# Side chains at a minibinder interface

The starting design is a helical minibinder of 64 residues, modelled with its second and third helices against a bacterial two-component hybrid sensor and regulator. All structures and binding outcomes here come from computation, not measurement.

Target sequence: MSNKILIIDDDADYVDAMSTLLTAKNYDVISAPNGEEGFKKAKKEAPSLILLDVMMTHKSEGFDIARNLKGDEATKDIPVIMITGIRKEMNLPFGFEPDSDWLPVKTVLEKPIKPDTLLKAVEENIKK

Starting binder sequence: DSYAERLARKISEFAALAASVKDPSTRKTGEFLTRMLNEMLNAGALKAVEKYHRKALDWLRSKQ

Folding the sequences together gives this model.
């Protein structure tokens, strides 16, 4: 069943909130608190979608993880949605957009994310 | 000059302008943007460097 979602995010409360929402829609949710564990789980579990937060332990770790996933034969075909609070956290005048070289993700969602926005993005991008 | 070398020079120029700003918050944002632009350059994402350098520079000039 193409319904397994990996959440890579170190905010346990936010992961729990997203997991509750996604599980209510019959998705199987697994999680990892950092990039190293996230990459291992992505290879082992072969999820149909990854929700990736960029602002974990290191402020740019998520950008590296997105590129590493695309560069590995085992994970390169798993769609990635980036979830980020980086504009507010870093007081940026703009957000980042998908880019085939720099940010190879399907879309970028800026926190805070409404439940319907998350569910729509998941449905539109999950590997079927 | 190669395309990459011209972009590297543009990043350095942006960094210098951002470092000269008196407002500490603006300087910190400029520092982060400089780091991201260099990461894009090192990844070979030259079109991304061009795009985000323009956005960063426009923002910095709006702070004058």
């Amino acid at each position: 069943m193409s319904n397994k979602i990996l959440i890579i995010d170190d905010d346990a409360d936010y992961v729990d909130a997203m997991s509750t929402l996604l599980t209510a829609k019959n998705y199987d949710v697994i999680s990892a608190p950092n990039g190293e564990e996230g990459f291992k789980k992505a290879k082992k579990e072969a999820p149909s979608l990854i929700l990736l937060d960029v602002m974990m332990t290191h402020k740019s770790e998520g950008f590296d993880i997105a590129r590493n996933l695309k560069g590995d034969e085992a994970t390169k075909d798993i769609p990635v949605i980036m979830i980020t609070g980086i504009r507010k956290e870093m007081n940026l005048p703009f957000g980042f957009e998908p880019d085939s070289d720099w940010l190879p993700v399907k879309t970028v969602l800026e926190k805070p994310i409404k439940p319907d926005t998350l569910l729509k993005a998941v449905e539109e991008n999950i590997k079927k | 000059d190669s395309y990459a070398e011209r972009l590297a020079r543009k990043i350095s120029e942006f960094a210098a302008l951002a470092a000269s700003v008196k407002d500490p918050s603006t300087r910190k944002t400029g520092e982060f943007l400089t780091r991201m632009l260099n990461e894009m350059l090192n990844a070979g994402a030259l079109k991304a460097v061009e795009k985000y350098h323009r956005k960063a520079l426009d923002w910095l000039r709006s702070k004058q």

Helix 2 of the binder lays Phe32, Leu33, Met36 and Met40 across a hydrophobic surface that includes the target's Phe63, Met90, Leu92, Phe96 and Trp102. Helix 3 follows a target loop from Pro93 to Glu97. Each variant is built on, and compared with, the best design so far, called the reference.

## The hydrophobic face and its borders

The binder's Phe32 rests on target Ile86, Met90 and Leu92, and its Met40 on Phe96 and Trp102. What do isoleucine in place of Phe32 and leucine in place of Met40 do to predicted affinity?

They reduce it sharply, and no bound arrangement is predicted with confidence. Both replacements are hydrophobic, so shape and reach probably matter too, though either mutation could be responsible.

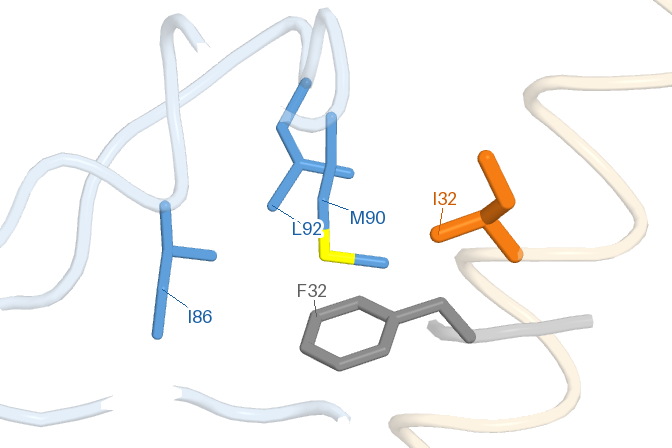
Isoleucine in place of binder Phe32 near Ile86, Met90 and Leu92, with the old side chain gray, the new one orange and target residues blue. Throughout, dashed lines are the polar contacts of just the one model drawn; only those that persist from model to model count as bonds in the text.

Binder Thr29 hydrogen-bonds to the target backbone at Met90 and Asn91 and touches Leu92, while binder Ala56 grazes Phe94. With serine in place of each, how does the binder compare with the reference?

It is predicted to bind better and becomes the reference. Ser29 keeps only the bond to Met90 and now leans on that residue, while Ser56 still grazes Phe94. Elsewhere, binder Trp59 gains contact with Leu92 and binder Glu39 leaves Trp102. A small resettling against the target loop may explain the gain, but neither serine can be credited alone.

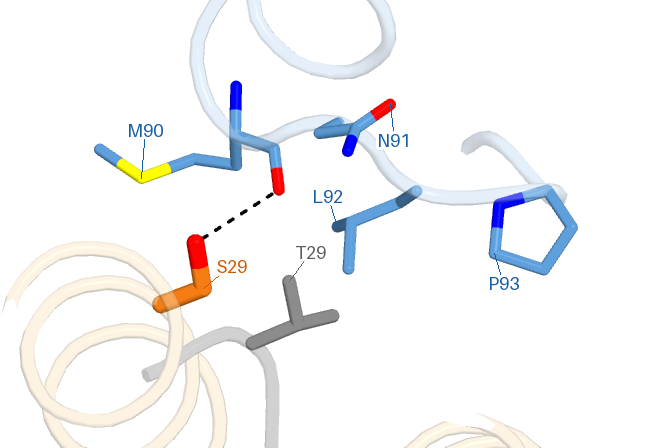
Serine in place of binder Thr29, beside target Met90, Asn91 and Leu92.

Binder Ser29 holds target Met90, and binder Tyr52 lies against Phe94 and Phe96 while hydrogen-bonding to the backbone of Glu97. Were the binder to carry threonine in place of Ser29 and lysine in place of Tyr52, how would it fare?

It is expected to fare far worse than the reference, and it cannot be placed reliably on the target. Since the starting design accommodates threonine, suspicion falls on lysine, which puts a charge where a ring met two target rings.

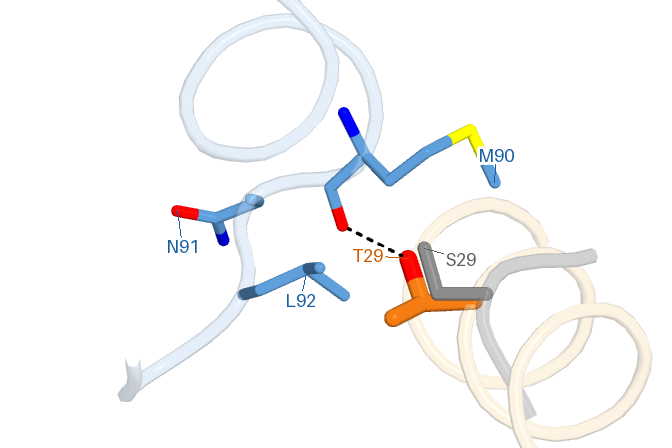
Threonine in place of binder Ser29, beside target Met90, Asn91 and Leu92.

Unlike Ser29 with its bond to target Met90, the binder's Ala48 only brushes the target, at Asp99 and Trp102. How should a variant with glutamate in place of Ser29 and tyrosine in place of Ala48 rank?

The prediction puts it far below the reference. Tyr48 meets target Glu97, Asp99 and Trp102, and both it and Tyr52 make new hydrogen bonds to the target backbone. However, Glu29 loses the bond to Met90, and binder Trp59 leaves Leu92. These losses may outweigh the gains, or the tyrosine may crowd its site.

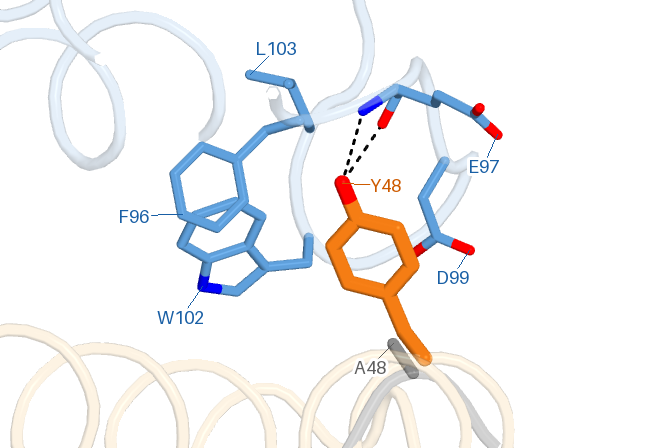
Tyrosine in place of binder Ala48, near target Glu97, Asp99 and Trp102.

## Around the target's Trp102 and Phe63

Ala45, in the binder's loop, sits on target Trp102, which Ala48 skims along with Asp99. What do glycine in place of Ala45 and leucine in place of Ala48 do to predicted affinity?

They leave it about the same, and the reference stays. Gly45 has no lasting contact, while Leu48 settles against Asp99 and Trp102, so a loss and a gain may cancel.

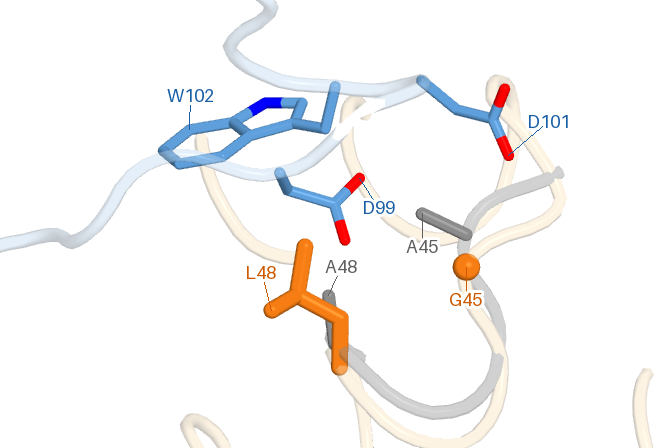
Leucine in place of binder Ala48 and glycine in place of Ala45, near target Asp99, Asp101 and Trp102.

Binder Glu39 forms a salt bridge with target Arg67 but also lies near the negatively charged Asp64. With arginine in place of Glu39, how does binding compare?

It is predicted to be better, and this variant becomes the reference. Arg39 forms a salt bridge with Asp64, hydrogen-bonds to the side chain and backbone of target Ser60, and lies along Phe63. Turning repulsion into attraction, together with these added contacts, probably more than repays the lost bridge.

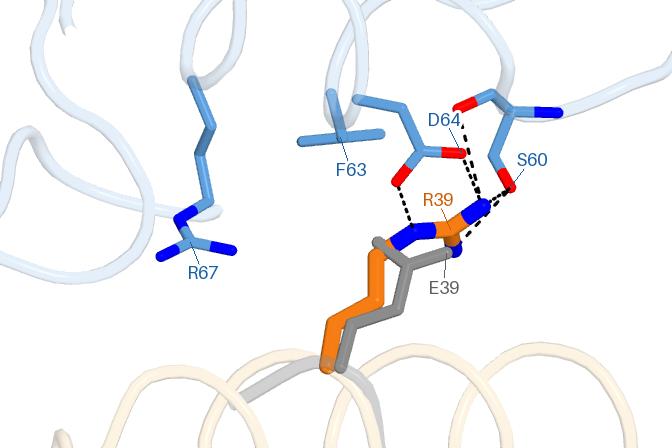
Arginine in place of binder Glu39, among target Ser60, Phe63, Asp64 and Arg67.

The binder's Arg39 now engages target Ser60, Phe63 and Asp64, and its Tyr52 engages Phe94, Phe96 and Glu97. How would it fare with tryptophan in place of Arg39 and arginine in place of Tyr52?

It is expected to fare far worse. Trp39 touches Phe63, Asp64, Arg67 and Trp102, but offers Asp64 a hydrogen bond instead of a salt bridge. Arg52 keeps Phe94 and bonds to the backbone of target Gly95, giving up Phe96 and Glu97. The salt bridge from binder Lys51 to Glu97 also goes, as does some packing by binder Met40 and Ala43. New hydrogen bonds to target Asn91 apparently cannot offset such widespread losses.

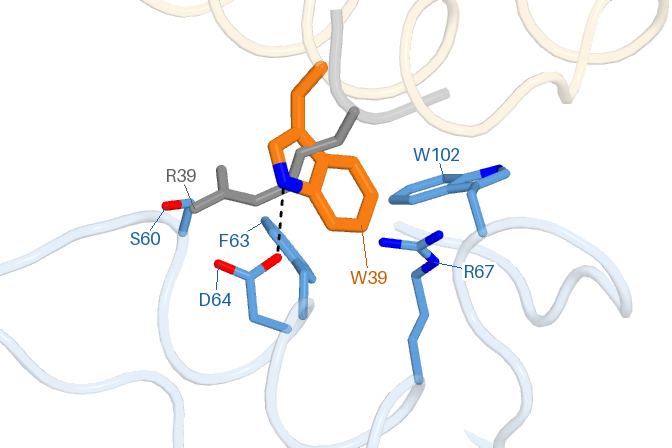
Tryptophan in place of binder Arg39, near target Phe63, Asp64, Arg67 and Trp102.

Binder Lys28 leans on target Met90, and binder Met36 nestles among Phe63, Phe96 and Trp102. Where does a variant with arginine in place of Lys28 and glutamine in place of Met36 rank?

Its predicted binding is level with the reference, which is kept. Arg28 finds no stable partner, and Gln36 retains Phe63 and Phe96 but not Trp102. Glutamine is close to methionine in length and may fill enough of the same space.

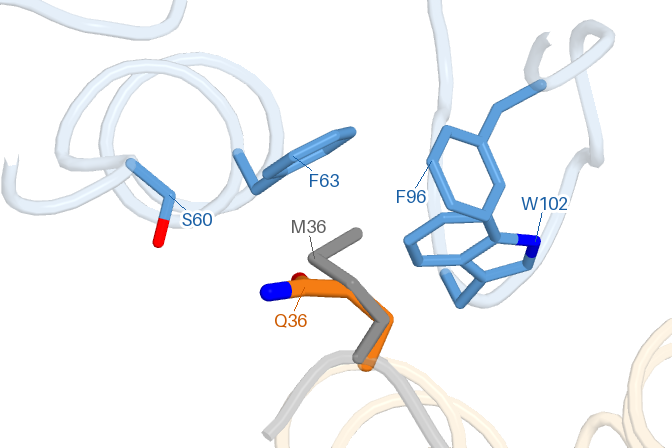
Glutamine in place of binder Met36, near target Phe63, Phe96 and Trp102.

## The rim of the interface

The binder's Gly44 and Lys63 make only glancing contact, with target Asp101 and Asn91 respectively. What do alanine in place of Gly44 and methionine in place of Lys63 do to predicted affinity?

They reduce it. Neither new residue holds the target. Binder Ala45 gains Asp101, but binder Phe32 loses Leu92 and binder Ala43 loses Trp102. Glycine permits backbone angles that alanine resists, so the loop may shift, although the contacts do not establish a cause.

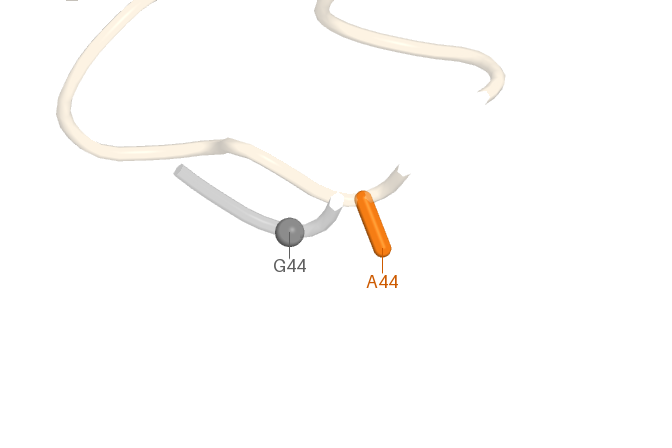
Alanine in place of binder Gly44, with no target residue near enough to draw.

Binder Lys28 rests on target Met90, while binder Lys63 scarcely reaches Asn91. With arginine in place of Lys28 and alanine in place of Lys63, how does the binder compare?

It is predicted to bind comparably, so the reference stands. Arg28 keeps the Met90 contact here, and Ala63 makes no steady contact. The lysine at 63 seems to contribute little.

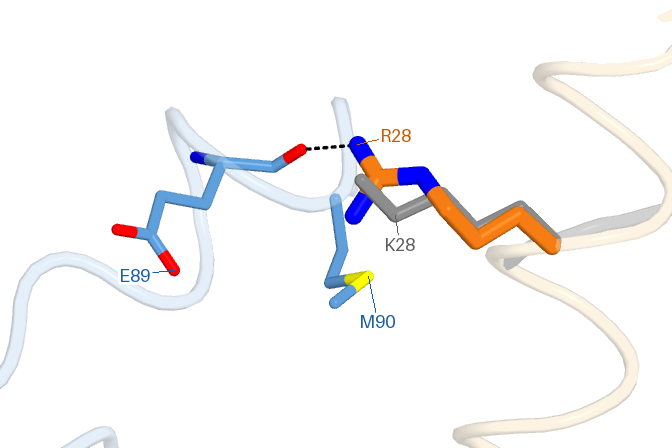
Arginine in place of binder Lys28, beside target Glu89 and Met90.

## Along the target loop from Leu92 to Glu97

Binder Leu33 presses on target Leu92 and Phe94, and binder Tyr52 meets Phe94, Phe96 and Glu97. Were the binder to carry glutamine in place of Leu33 and aspartate in place of Tyr52, how would it fare?

It is expected to fare far worse, and no dependable complex emerges. Both mutations bring polar groups to a greasy surface, where shedding water is probably costly. Target Glu97 might also repel the aspartate.

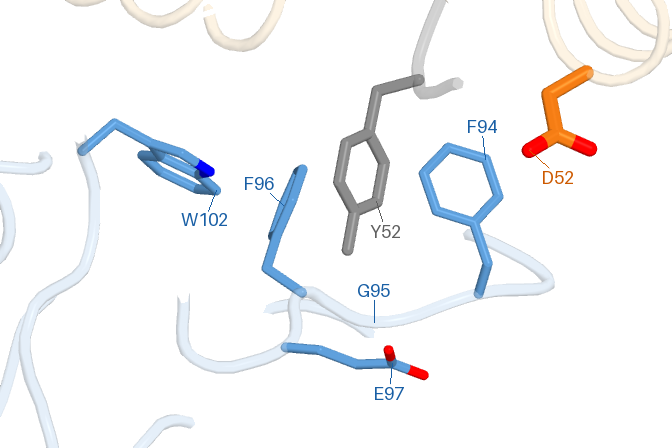
Aspartate in place of binder Tyr52, overlaid on the earlier design's pose near target Phe94, Phe96 and Glu97.

Binder Lys55 lies against target Phe94, and binder Trp59 covers Leu92 and Pro93. How should a variant with leucine in place of Lys55 and phenylalanine in place of Trp59 rank?

It ranks above the reference in predicted binding, and both mutations are carried forward. The contact partners are unchanged, so they do not explain the gain. Leucine may suit the Phe94 ring better than charged lysine does, or the smaller ring at 59 may fit more neatly.

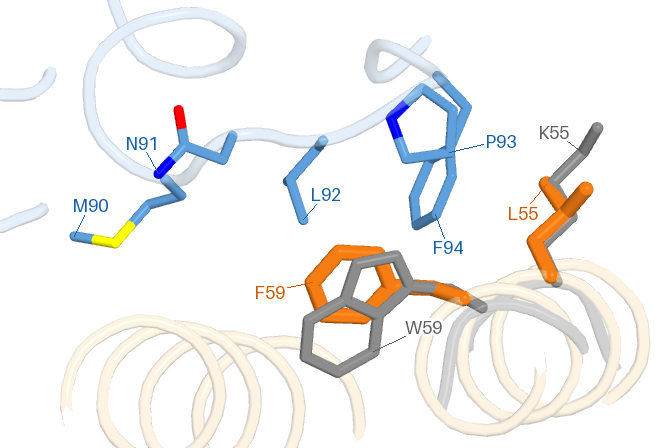
Phenylalanine in place of binder Trp59 and leucine in place of Lys55, along target Leu92, Pro93 and Phe94.

Binder Phe32 now touches target Ser60, Ile86, Met90, Leu92 and Phe96, while binder Arg35 just reaches target Lys59. What do tyrosine in place of Phe32 and proline in place of Arg35 do to predicted affinity?

They reduce it greatly. Tyr32 trades Ser60 for target Lys59, and Pro35 has no lasting contact. Binder Ser29 and Phe59 lose their packing against Met90 and Leu92, respectively. Proline cannot donate a backbone hydrogen bond and may distort helix 2, though the added hydroxyl at 32 could also cost something.

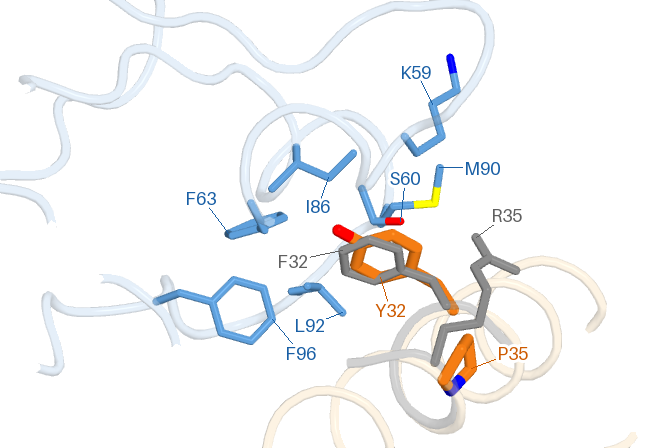
Tyrosine in place of binder Phe32 and proline in place of Arg35, near target Lys59, Ile86, Met90, Leu92 and Phe96.

Binder Leu55 sits on target Phe94, and binder Phe59 on Leu92 and Pro93. With phenylalanine in place of Leu55 and tyrosine in place of Phe59, how does binding compare?

It is predicted to be worse than the reference. The partners are again the same, leaving the cause open. Extra bulk at 55 or a hydroxyl beside nonpolar residues at 59 may be unwelcome.

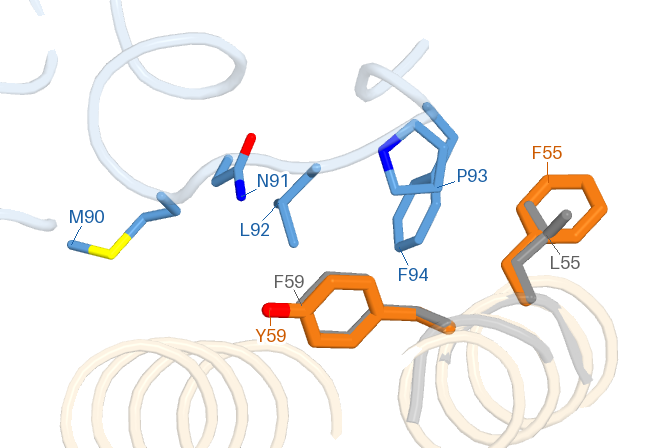
Tyrosine in place of binder Phe59 and phenylalanine in place of Leu55, along target Leu92, Pro93 and Phe94.

## Between the target's Phe63 and Phe96

Binder Met36 contacts target Phe63, Phe96 and Trp102, whereas the binder's own Lys63 has no regular partner. How would a binder with glutamine in place of both fare?

It is expected to be on par with the reference, which stays. Gln36 gives up Trp102 but keeps both phenylalanines and hydrogen-bonds to target Ser60, while Gln63 grazes target Asn91. The site appears to accept a neutral amide, perhaps because it has a polar edge.

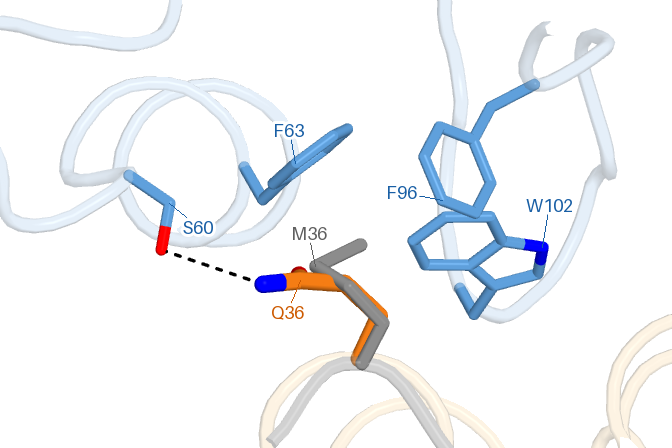
Glutamine in place of binder Met36, with target Ser60, Phe63, Phe96 and Trp102.

Where does arginine in place of binder Met36, among those same target rings, rank on its own?

Its predicted binding falls below the reference. Arg36 keeps Phe63 and Phe96 but loses Trp102, which binder Tyr52 now touches, and binder Arg39 loses a hydrogen bond to Ser60. Glutamine also loses Trp102 without evident penalty, so the likelier problem is arginine's size, or its charge one helical turn from Arg39.

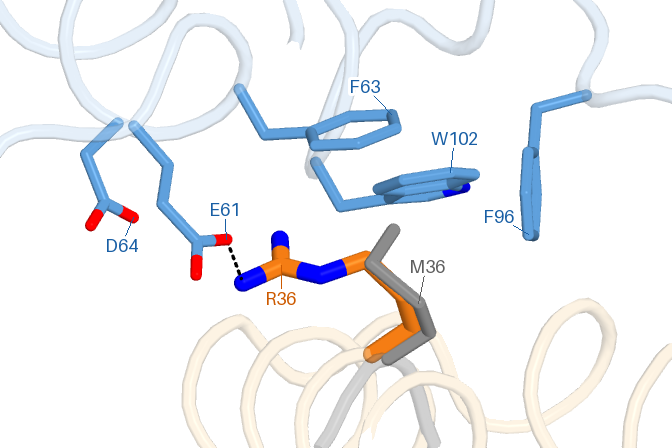
Arginine in place of binder Met36, near target Phe63, Asp64, Phe96 and Trp102.

## The whole interface

The best design carries serine in place of both Thr29 and Ala56, arginine in place of Glu39, leucine in place of Lys55 and phenylalanine in place of Trp59. It is predicted to bind far better than the starting design, with a confidently modelled interface.

Final binder sequence: DSYAERLARKISEFAALAASVKDPSTRKSGEFLTRMLNRMLNAGALKAVEKYHRLSLDFLRSKQ

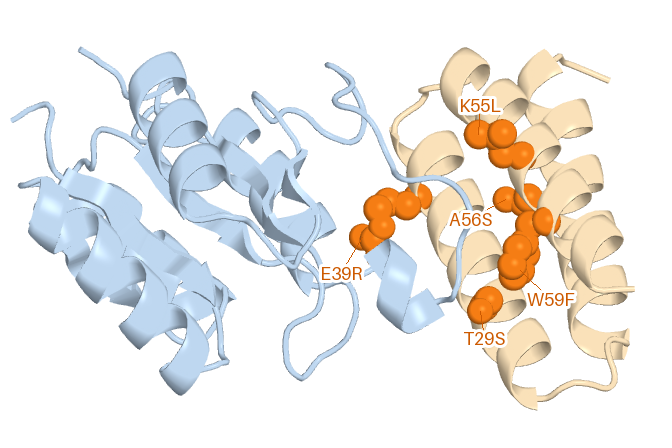
The final complex, with the target pale blue, the binder pale orange and side chains that differ from the start as orange spheres.

The predictions favor a hydrophobic center of binder Phe32, Leu33, Met40 and Tyr52, covering the target's Met90, Leu92, Phe94, Phe96 and Trp102. Beside it, they favor leucine at 55 together with phenylalanine at 59. These preferences rest on paired mutations, so each residue's share is uncertain. Binder position 36 appears to suit a flexible, uncharged side chain such as methionine or glutamine.

Around that center, the favored design matches the target's polar groups: binder Arg39 pairs with Asp64, Lys51 with Glu97, and Ser29 with the backbone of Met90. Binder positions 28 and 63 appear more forgiving. The predictions argue against a charge at 52, arginine at 36, proline within helix 2, and pairs of mutations that add bulky contacts while giving up existing hydrogen bonds or salt bridges.